# Designing a minibinder against a Kitasatospora acyl-CoA dehydrogenase

The target is an acyl-CoA dehydrogenase from Kitasatospora.

Target sequence: MSLHLPDELAALRELLADWAAHQHSDLVVEIGEDRGLDHGALCWEVLGAAGLVGPRCWCRDPGWHSVPHDDRLMHERLRVRVPAADAPAWMTHTLGGSLVHRSGGPSPNARALAEPIVELLGPDADWRANGYAAHPAPAGGNRSWSPVTPFTFDAALVGIGGGRTVVAVATGED

Starting binder sequence: SKQLVRLLLELKKVVRRLAEAGNEEGYREIKDLKDQALMYLNYDEKVPKKIRKRAKKLYKKYPEYFDADFEFDFDNFGN

Co-folded model of the target and the binder:
């Protein structure tokens, strides 16, 4: 039994909360124990608690068609499978701040935060994303995504592995 | 940046251990260090020599609250 693992999770969770609070509310990040929820249910729960989807959505408008209305549709929007080897780069860009102001690449501190998150979930983690809005530009420049929030831009990255889960969602308005 | 994150994660644990032990002076000193260092993570700034020296000093003052296997270069962690 490792006495360091619960302490490490708590420390990382608190540090990420500090980081997200500094990012001017552009970032929602949650780390937790695996409770058997799929990627869509996890993302739905986290964004719902943040008021971005569901009945408590402060942004929701009757007839808003682009935002998922339940966890099943949310799961379908998380259609991009991210290879575990790519997860550090994807997490770095998701944590790196504003989707609007992306010149110069992500902060080295975003990378430094992404690495322990990916390590915590392990090399066999199952990562899913809603598209390429935050992705380090792939060949061909595809930036398409399937919205998961009411914001103009969003990038969700959800991981399950090692008995843990992470949901990271960056949002942006230009 | 990696070393700053490693230090911040350890300091979070040390703060909790000091609080649990009722060491009010240690809690305050280590929490203050943690809060100062966090500013350099959030603003992506170099950690000043003054802060690096304080981190080393407090590590030596409260070594029993750090993980026994914590290895850290206090002279060079700020970029």
């Amino acid at each position: 039994m490792s006495l360091h693992l619960p302490d490490e999770l708590a420390a990382l969770r608190e540090l990420l909360a500090d980081w997200a609070a500094h990012q001017h509310s552009d970032l929602v990040v949650e780390i937790g124990e695996d409770r058997g929820l799929d990627h869509g249910a996890l993302c739905w729960e986290v964004l719902g608690a943040a008021g971005l989807v569901g009945p408590r959505c402060w942004c929701r408008d009757p007839g808003w068609h682009s935002v998922p209305h339940d966890d099943r549709l949310m799961h379908e929007r998380l259609r991009v499978r991210v290879p575990a080897a790519d997860a550090p780069a994807w997490m770095t860009h998701t944590l790196g701040g504003s989707l609007v102001h992306r010149s110069g690449g992500p902060s080295p501190n975003a990378r430094a935060l992404a690495e322990p998150i990916v390590e915590l979930l392990g090399p066999d983690a199952d990562w899913r994303a809603n598209g390429y809005a935050a992705h380090p530009a792939p060949a061909g420049g595809n930036r398409s995504w399937s919205p998961v929030t009411p914001f103009t831009f969003d990038a969700a990255l959800v991981g399950i592995g090692g008995g843990r889960t992470v949901v990271a969602v960056a949002t942006g308005e230009d | 940046s990696k070393q700053l994150v490693r230090l911040l994660l350890e300091l979070k644990k040390v703060v909790r251990r000091l609080a649990e032990a009722g060491n009010e002076e240690g809690y305050r000193e280590i929490k203050d260090l943690k809060d100062q260092a966090l500013m350099y993570l959030n603003y992506d700034e170099k950690v000043p020599k003054k802060i690096r020296k304080r981190a080393k000093k407090l590590y030596k003052k409260y070594p029993e609250y750090f993980d026994a296997d914590f290895e850290f270069d206090f002279d060079n962690f700020g970029n």

Every structure and outcome here comes from computational prediction, not laboratory measurement.

## The faces of helices 1 and 2

Carrying Val5→Ile, the binder is predicted to bind less well than the starting sequence, which serves as the template for further edits. The edit adds a methyl group in helix 1. Neither version docks reliably, so no contact can explain the decline.

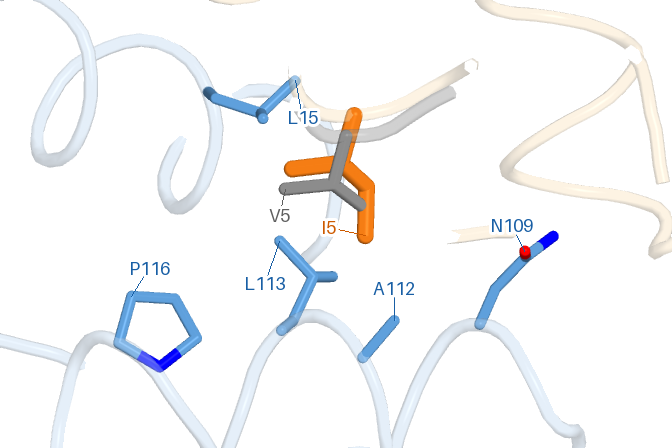
Val5→Ile near target Leu15, Ala112 and Leu113, with the old side chain gray, the new one orange and target residues blue. Only one of the repeated predictions is pictured each time, with dashes for its possible hydrogen bonds; the text follows the consensus of the predictions, so the two can differ.

Lys13→Phe is expected to make the binder inferior to the template. An aromatic ring replaces a flexible, positive side chain in helix 1, but the binding mode stays unresolved, and so does the cause.

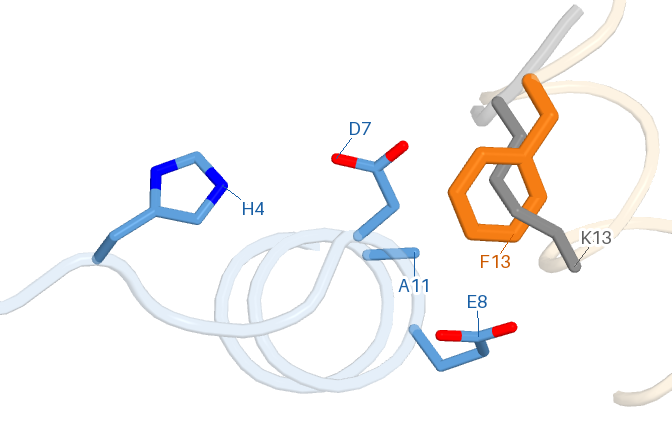
Lys13→Phe with target His4, Asp7, Glu8 and Ala11.

The design carrying Tyr43→Trp shows essentially no change in predicted affinity. Enlarging this ring in helix 2 still gives no dependable pose, and tyrosine stays.

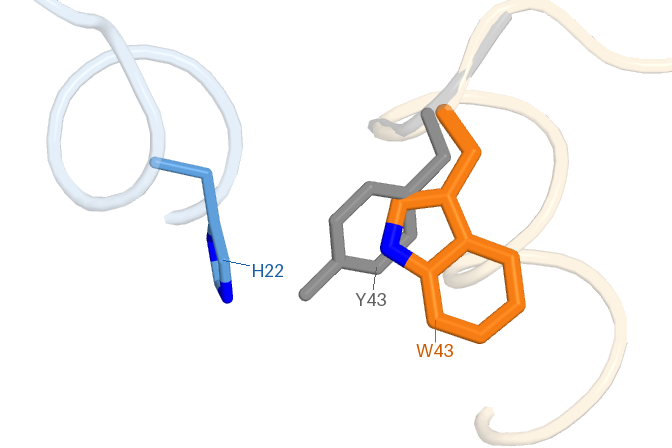
Tyr43→Trp with target His22.

With Leu8→Phe, Arg16→Met, Leu41→Gln and Asp67→Ser, predicted binding is impaired. These edits span both helices and a loop, and without a settled interface none can be singled out. The starting sequence remains the template.

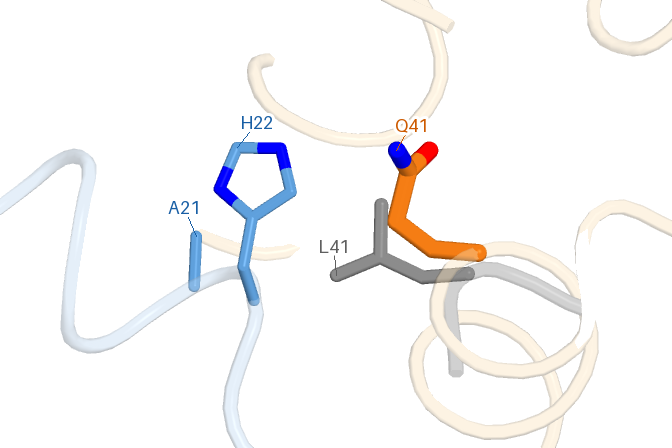
Leu41→Gln with target Ala21 and His22, the old binder overlaid on the new pose.

Asn42→Ile makes the binder far superior to the template in predicted binding. Where the asparagine version had no defined placement, isoleucine in helix 2 now rests against target Trp19 and His22. A branched hydrocarbon can cover aromatic rings without the cost of stripping water from an amide, which probably gives the binder an anchor. This design becomes the template.

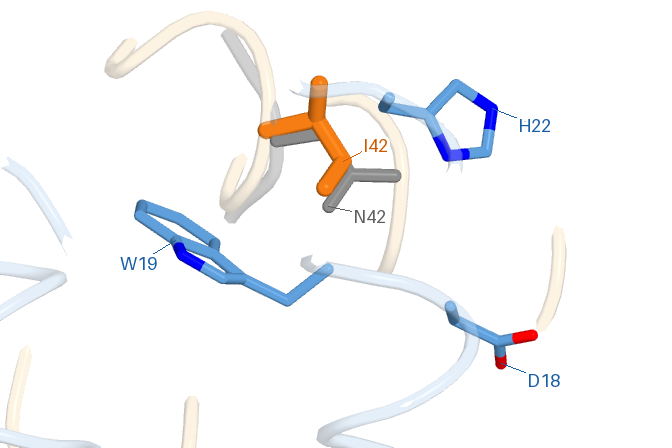
Asn42→Ile with target Asp18, Trp19 and His22.

## The binder's N terminus

The design carrying Ser1→Glu shows a loss of predicted affinity. Serine, just ahead of helix 1, sits against target Asn109, whereas glutamate only grazes Asn109 and Ala112. The longer, charged side chain may fit this edge less snugly.

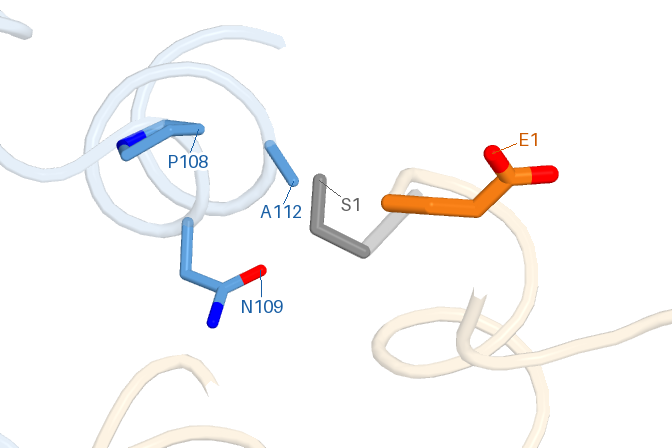
Ser1→Glu with target Pro108, Asn109 and Ala112.

With Ser1→Val, modelled binding is also weaker than the template's. Valine keeps the contact with target Asn109, and binder Arg17 gains a salt bridge to target Asp7, so the contacts do not explain the loss. Serine stays, perhaps because a small polar residue suits the start of a helix better than either replacement.

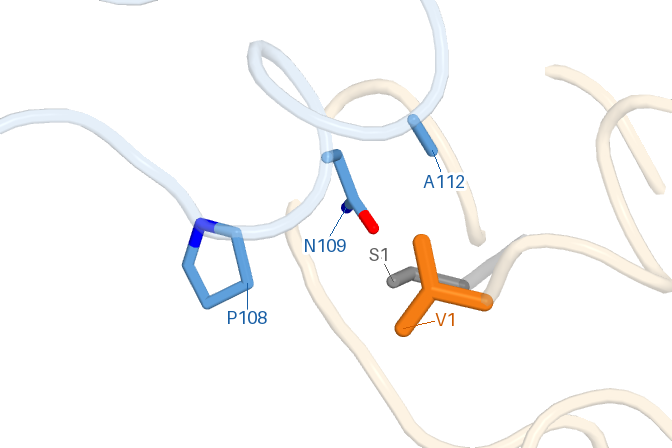
Ser1→Val with target Pro108, Asn109 and Ala112.

## The middle of the interface

Together, Lys2→Glu, Val5→Gln, Leu41→Ile and Asp67→Glu make the binder far inferior in predicted binding, and it no longer docks reliably. In the template, Lys2 forms a salt bridge with target Glu115, and Val5 lies against target Ala112 and Leu113. Binder Leu41 covers target Trp19 and Asn109, with a backbone hydrogen bond to the latter, while binder Asp67 sits near the like charge of target Glu8.

The edits thus reverse a complementary charge, put an amide on a nonpolar patch, alter the branching at position 41 and leave the acidic pairing in place. Any of the first three could be responsible, and all four are discarded.

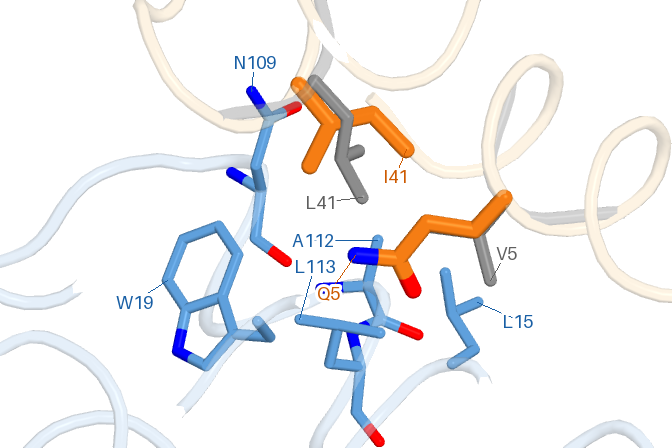
Leu41→Ile and Val5→Gln, overlaid on the template's pose, with target Leu15, Trp19, Asn109, Ala112 and Leu113.

The design carrying Leu8→Tyr, Lys12→Tyr, Arg16→His and Leu41→Val shows a large loss of predicted affinity. Binder Tyr8 still meets target Leu15. Tyr12 lies on target Ala10, Ala11 and Glu14, giving up lysine's contact with Leu15 and its salt bridge to Asp18. His16 loses the light contacts that arginine made. Val41 keeps the backbone hydrogen bond to target Asn109 but no longer covers Trp19.

Elsewhere, binder Ile42 leaves target Trp19 and picks up Asp18, and binder Met39 leaves target His22. New hydrogen bonds, from the binder's Tyr40 backbone to target Asn109 and from its Asp44 to target Ser107, do not compensate. Uncovering Trp19 is a plausible cause, though no edit is isolated. The template stands.

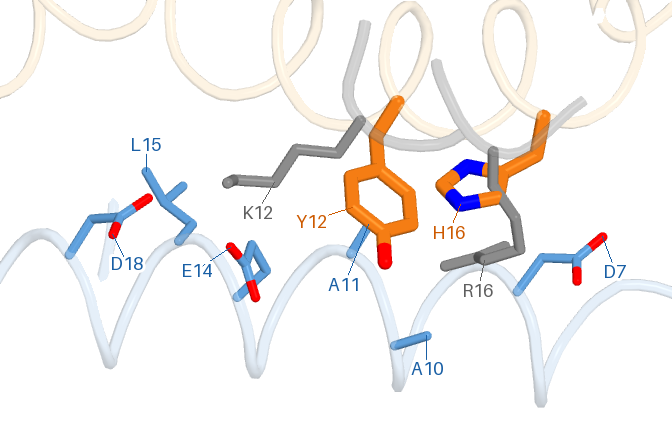
Lys12→Tyr and Arg16→His with target Ala10, Ala11, Glu14, Leu15 and Asp18.

## Helix 1 along the target's N-terminal helix

With Lys2→Arg, Leu8→Tyr, Leu9→Asn and Asp44→Ile, predicted binding is severely impaired and the pose becomes uncertain. In the template, binder Leu8 touches target Leu15, and Leu9 nestles among target Ala11, Leu12 and Leu15, a nonpolar site ill suited to asparagine. Arginine keeps the positive charge that paired with target Glu115, but isoleucine cannot reproduce the side-chain hydrogen bond from Asp44 to target Asn109. Position 9 is a reasonable suspect within this rejected set.

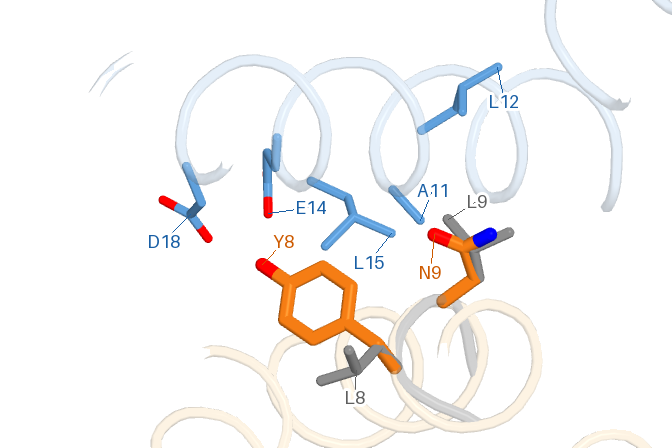
Leu9→Asn and Leu8→Tyr, overlaid on the template's pose, with target Ala11, Leu12 and Leu15.

Leu9→Tyr alone is expected to make the binder far inferior to the template. Leucine's fit against target Ala11, Leu12 and Leu15 gives way to an unresolved pose. Since a large ring with a hydroxyl fails here, the site probably needs a compact, wholly nonpolar side chain. Leucine stays.

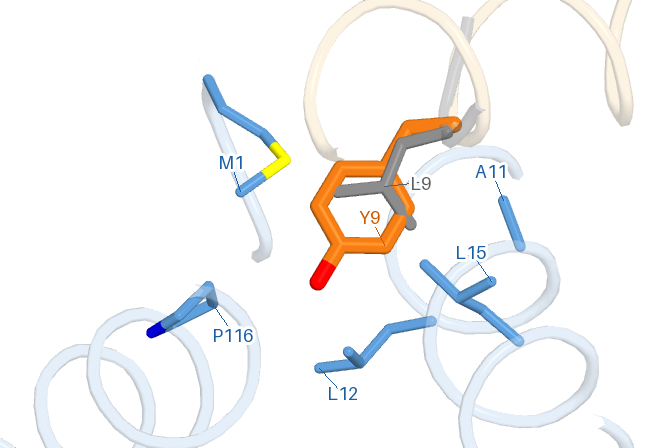
Leu9→Tyr with target Ala11, Leu12, Leu15 and Pro116.

The design carrying Lys12→Leu shows a gain in predicted affinity. Leucine keeps lysine's packing on target Ala11, Glu14 and Leu15 while surrendering the salt bridge to Asp18, and binder Arg17 gains one to target Asp7. That new pair also appeared with Ser1→Val, so it does not guarantee improvement. More likely, position 12 rewards nonpolar coverage, and its ion pair was worth little. This design becomes the template.

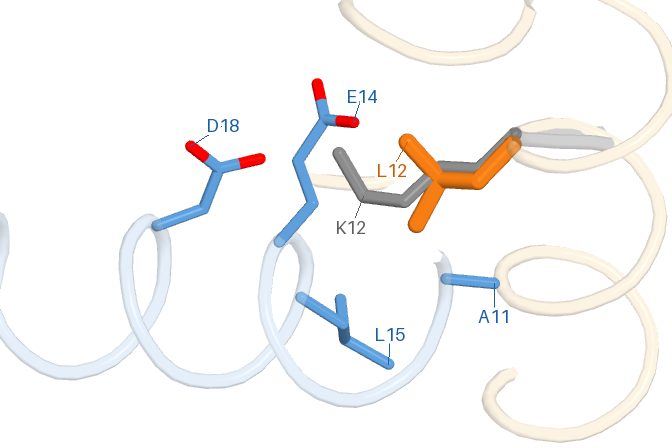
Lys12→Leu with target Ala11, Glu14, Leu15 and Asp18.

## Both helices and the loop after helix 2

Carrying Lys2→Ala, Leu9→Ala, Leu41→Asn and Ile42→Asn, the binder is greatly impaired in modelled binding and loses its defined placement. Lys2 only brushes target Ala112 and Glu115 in this template, but the other residues are central. Leu9 fills its nonpolar site, Leu41 lies on target Trp19, Asn109 and Leu113, and Ile42 covers Trp19 and His22. Shrinking the first and making the other two polar probably weakens both helices' grip at once. None of the edits is kept.

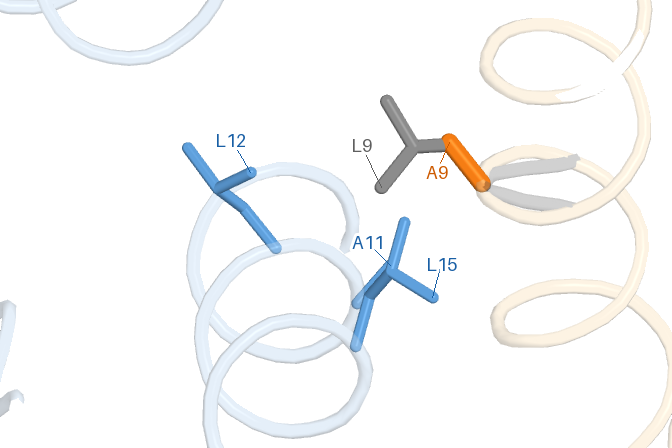
Leu9→Ala, overlaid on the template's pose, with target Ala11, Leu12 and Leu15.

Asp44→Asn leaves the binder on par with the template in predicted binding. Both versions of this loop residue hydrogen-bond to target Asn109, suggesting that the negative charge is dispensable. Aspartate is retained.

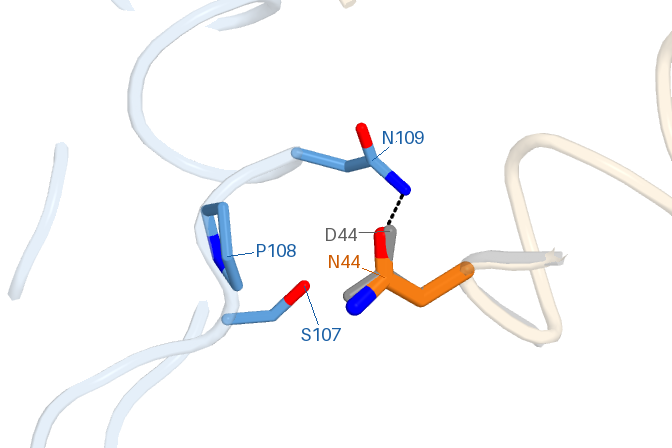
Asp44→Asn with target Ser107, Pro108 and Asn109.

The design carrying Lys2→Met, Leu12→Tyr, Ala37→Leu and Tyr43→Glu shows a gain in predicted affinity. Methionine settles against target Ala112 and Glu115, which lysine only skimmed. Tyrosine preserves leucine's contacts with target Ala11, Glu14 and Leu15 and adds a hydrogen bond to Asp18, combining a broad ring with a polar tip. Positions 37 and 43 in helix 2 make no lasting target contact before or after. Binder Arg16 also gains a salt bridge to target Glu14, while Ser1 leaves target Asn109.

Met2 and Tyr12 offer the most direct explanations, but the credit cannot be divided. Tyr12 also appeared in a much poorer design, where it missed Leu15 and Asp18, so its placement seems to depend on the accompanying edits. All four edits enter the template.

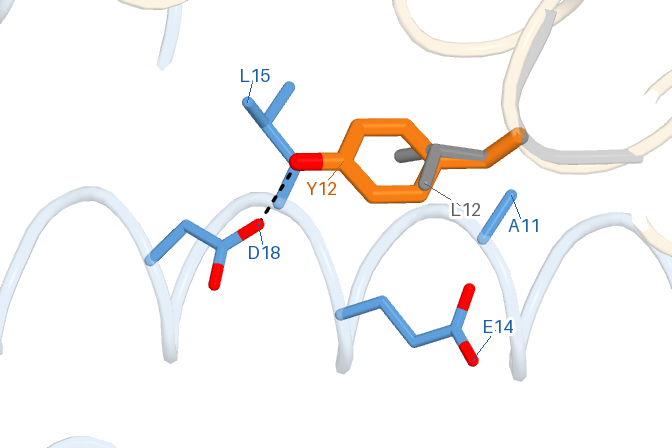
Leu12→Tyr with target Ala11, Glu14, Leu15 and Asp18.

With Leu38→Phe, predicted binding is sharply impaired. Leucine in helix 2 rests against target Asp18, whereas the phenylalanine version has no reliable pose. The rigid, larger ring may crowd the interface and keep neighboring residues from seating. Leucine stays.

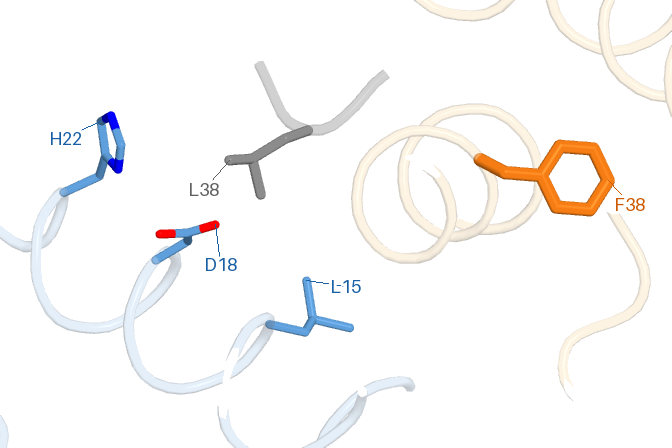
Leu38→Phe, overlaid on the template's pose, with target Leu15, Asp18 and His22.

Asp44→Ser is expected to leave the binder about level with the template. The shorter side chain hydrogen-bonds to target Ser107 instead of Asn109, so this loop position appears to accept either partner. The template is unchanged.

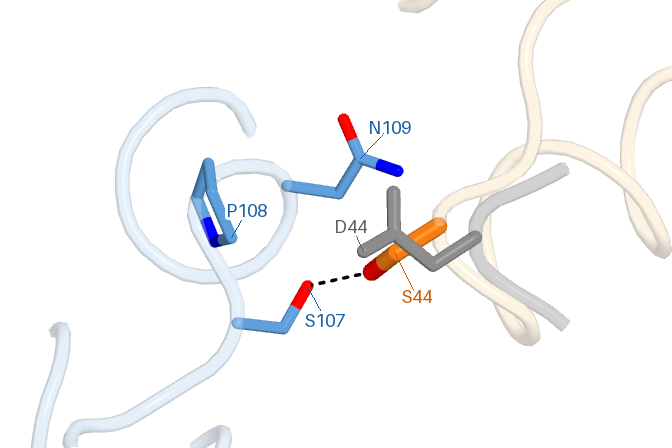
Asp44→Ser with target Ser107, Pro108 and Asn109.

## What the target asks of a binder

The best design carries Lys2→Met, Lys12→Tyr, Ala37→Leu, Asn42→Ile and Tyr43→Glu. It has a confidently modelled interface and is predicted to bind far better than the starting binder.

Final binder sequence: SMQLVRLLLELYKVVRRLAEAGNEEGYREIKDLKDQLLMYLIEDEKVPKKIRKRAKKLYKKYPEYFDADFEFDFDNFGN

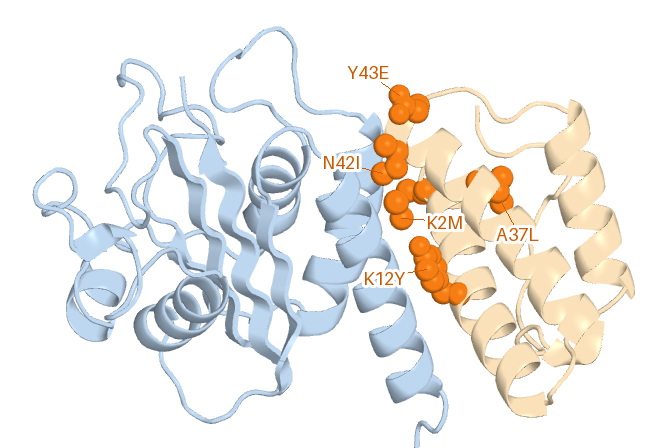
The whole final complex, with the target pale blue, the binder pale orange and side chains that differ from the start as orange spheres.

The predictions favor two nonpolar anchors. In binder helix 2, Ile42 covers target Trp19 and His22, supported by Leu41 and Met39. In helix 1, Leu9 fits among target Ala11, Leu12 and Leu15, flanked by Val5 and Leu8. Binder position 12 favors a side chain that covers target Ala11 and Leu15, either leucine or a tyrosine placed to reach Asp18. Methionine at position 2 appears suitable, though it is never tested alone.

Polar contacts seem secondary. Binder Arg16 and Arg17 complement target Glu14 and Asp7, and position 44 accepts aspartate, asparagine or serine. The predictions argue against aromatic bulk at binder positions 9 and 38, asparagine at 42, glutamate or valine at 1, and combinations that uncover target Trp19, even when they add hydrogen bonds.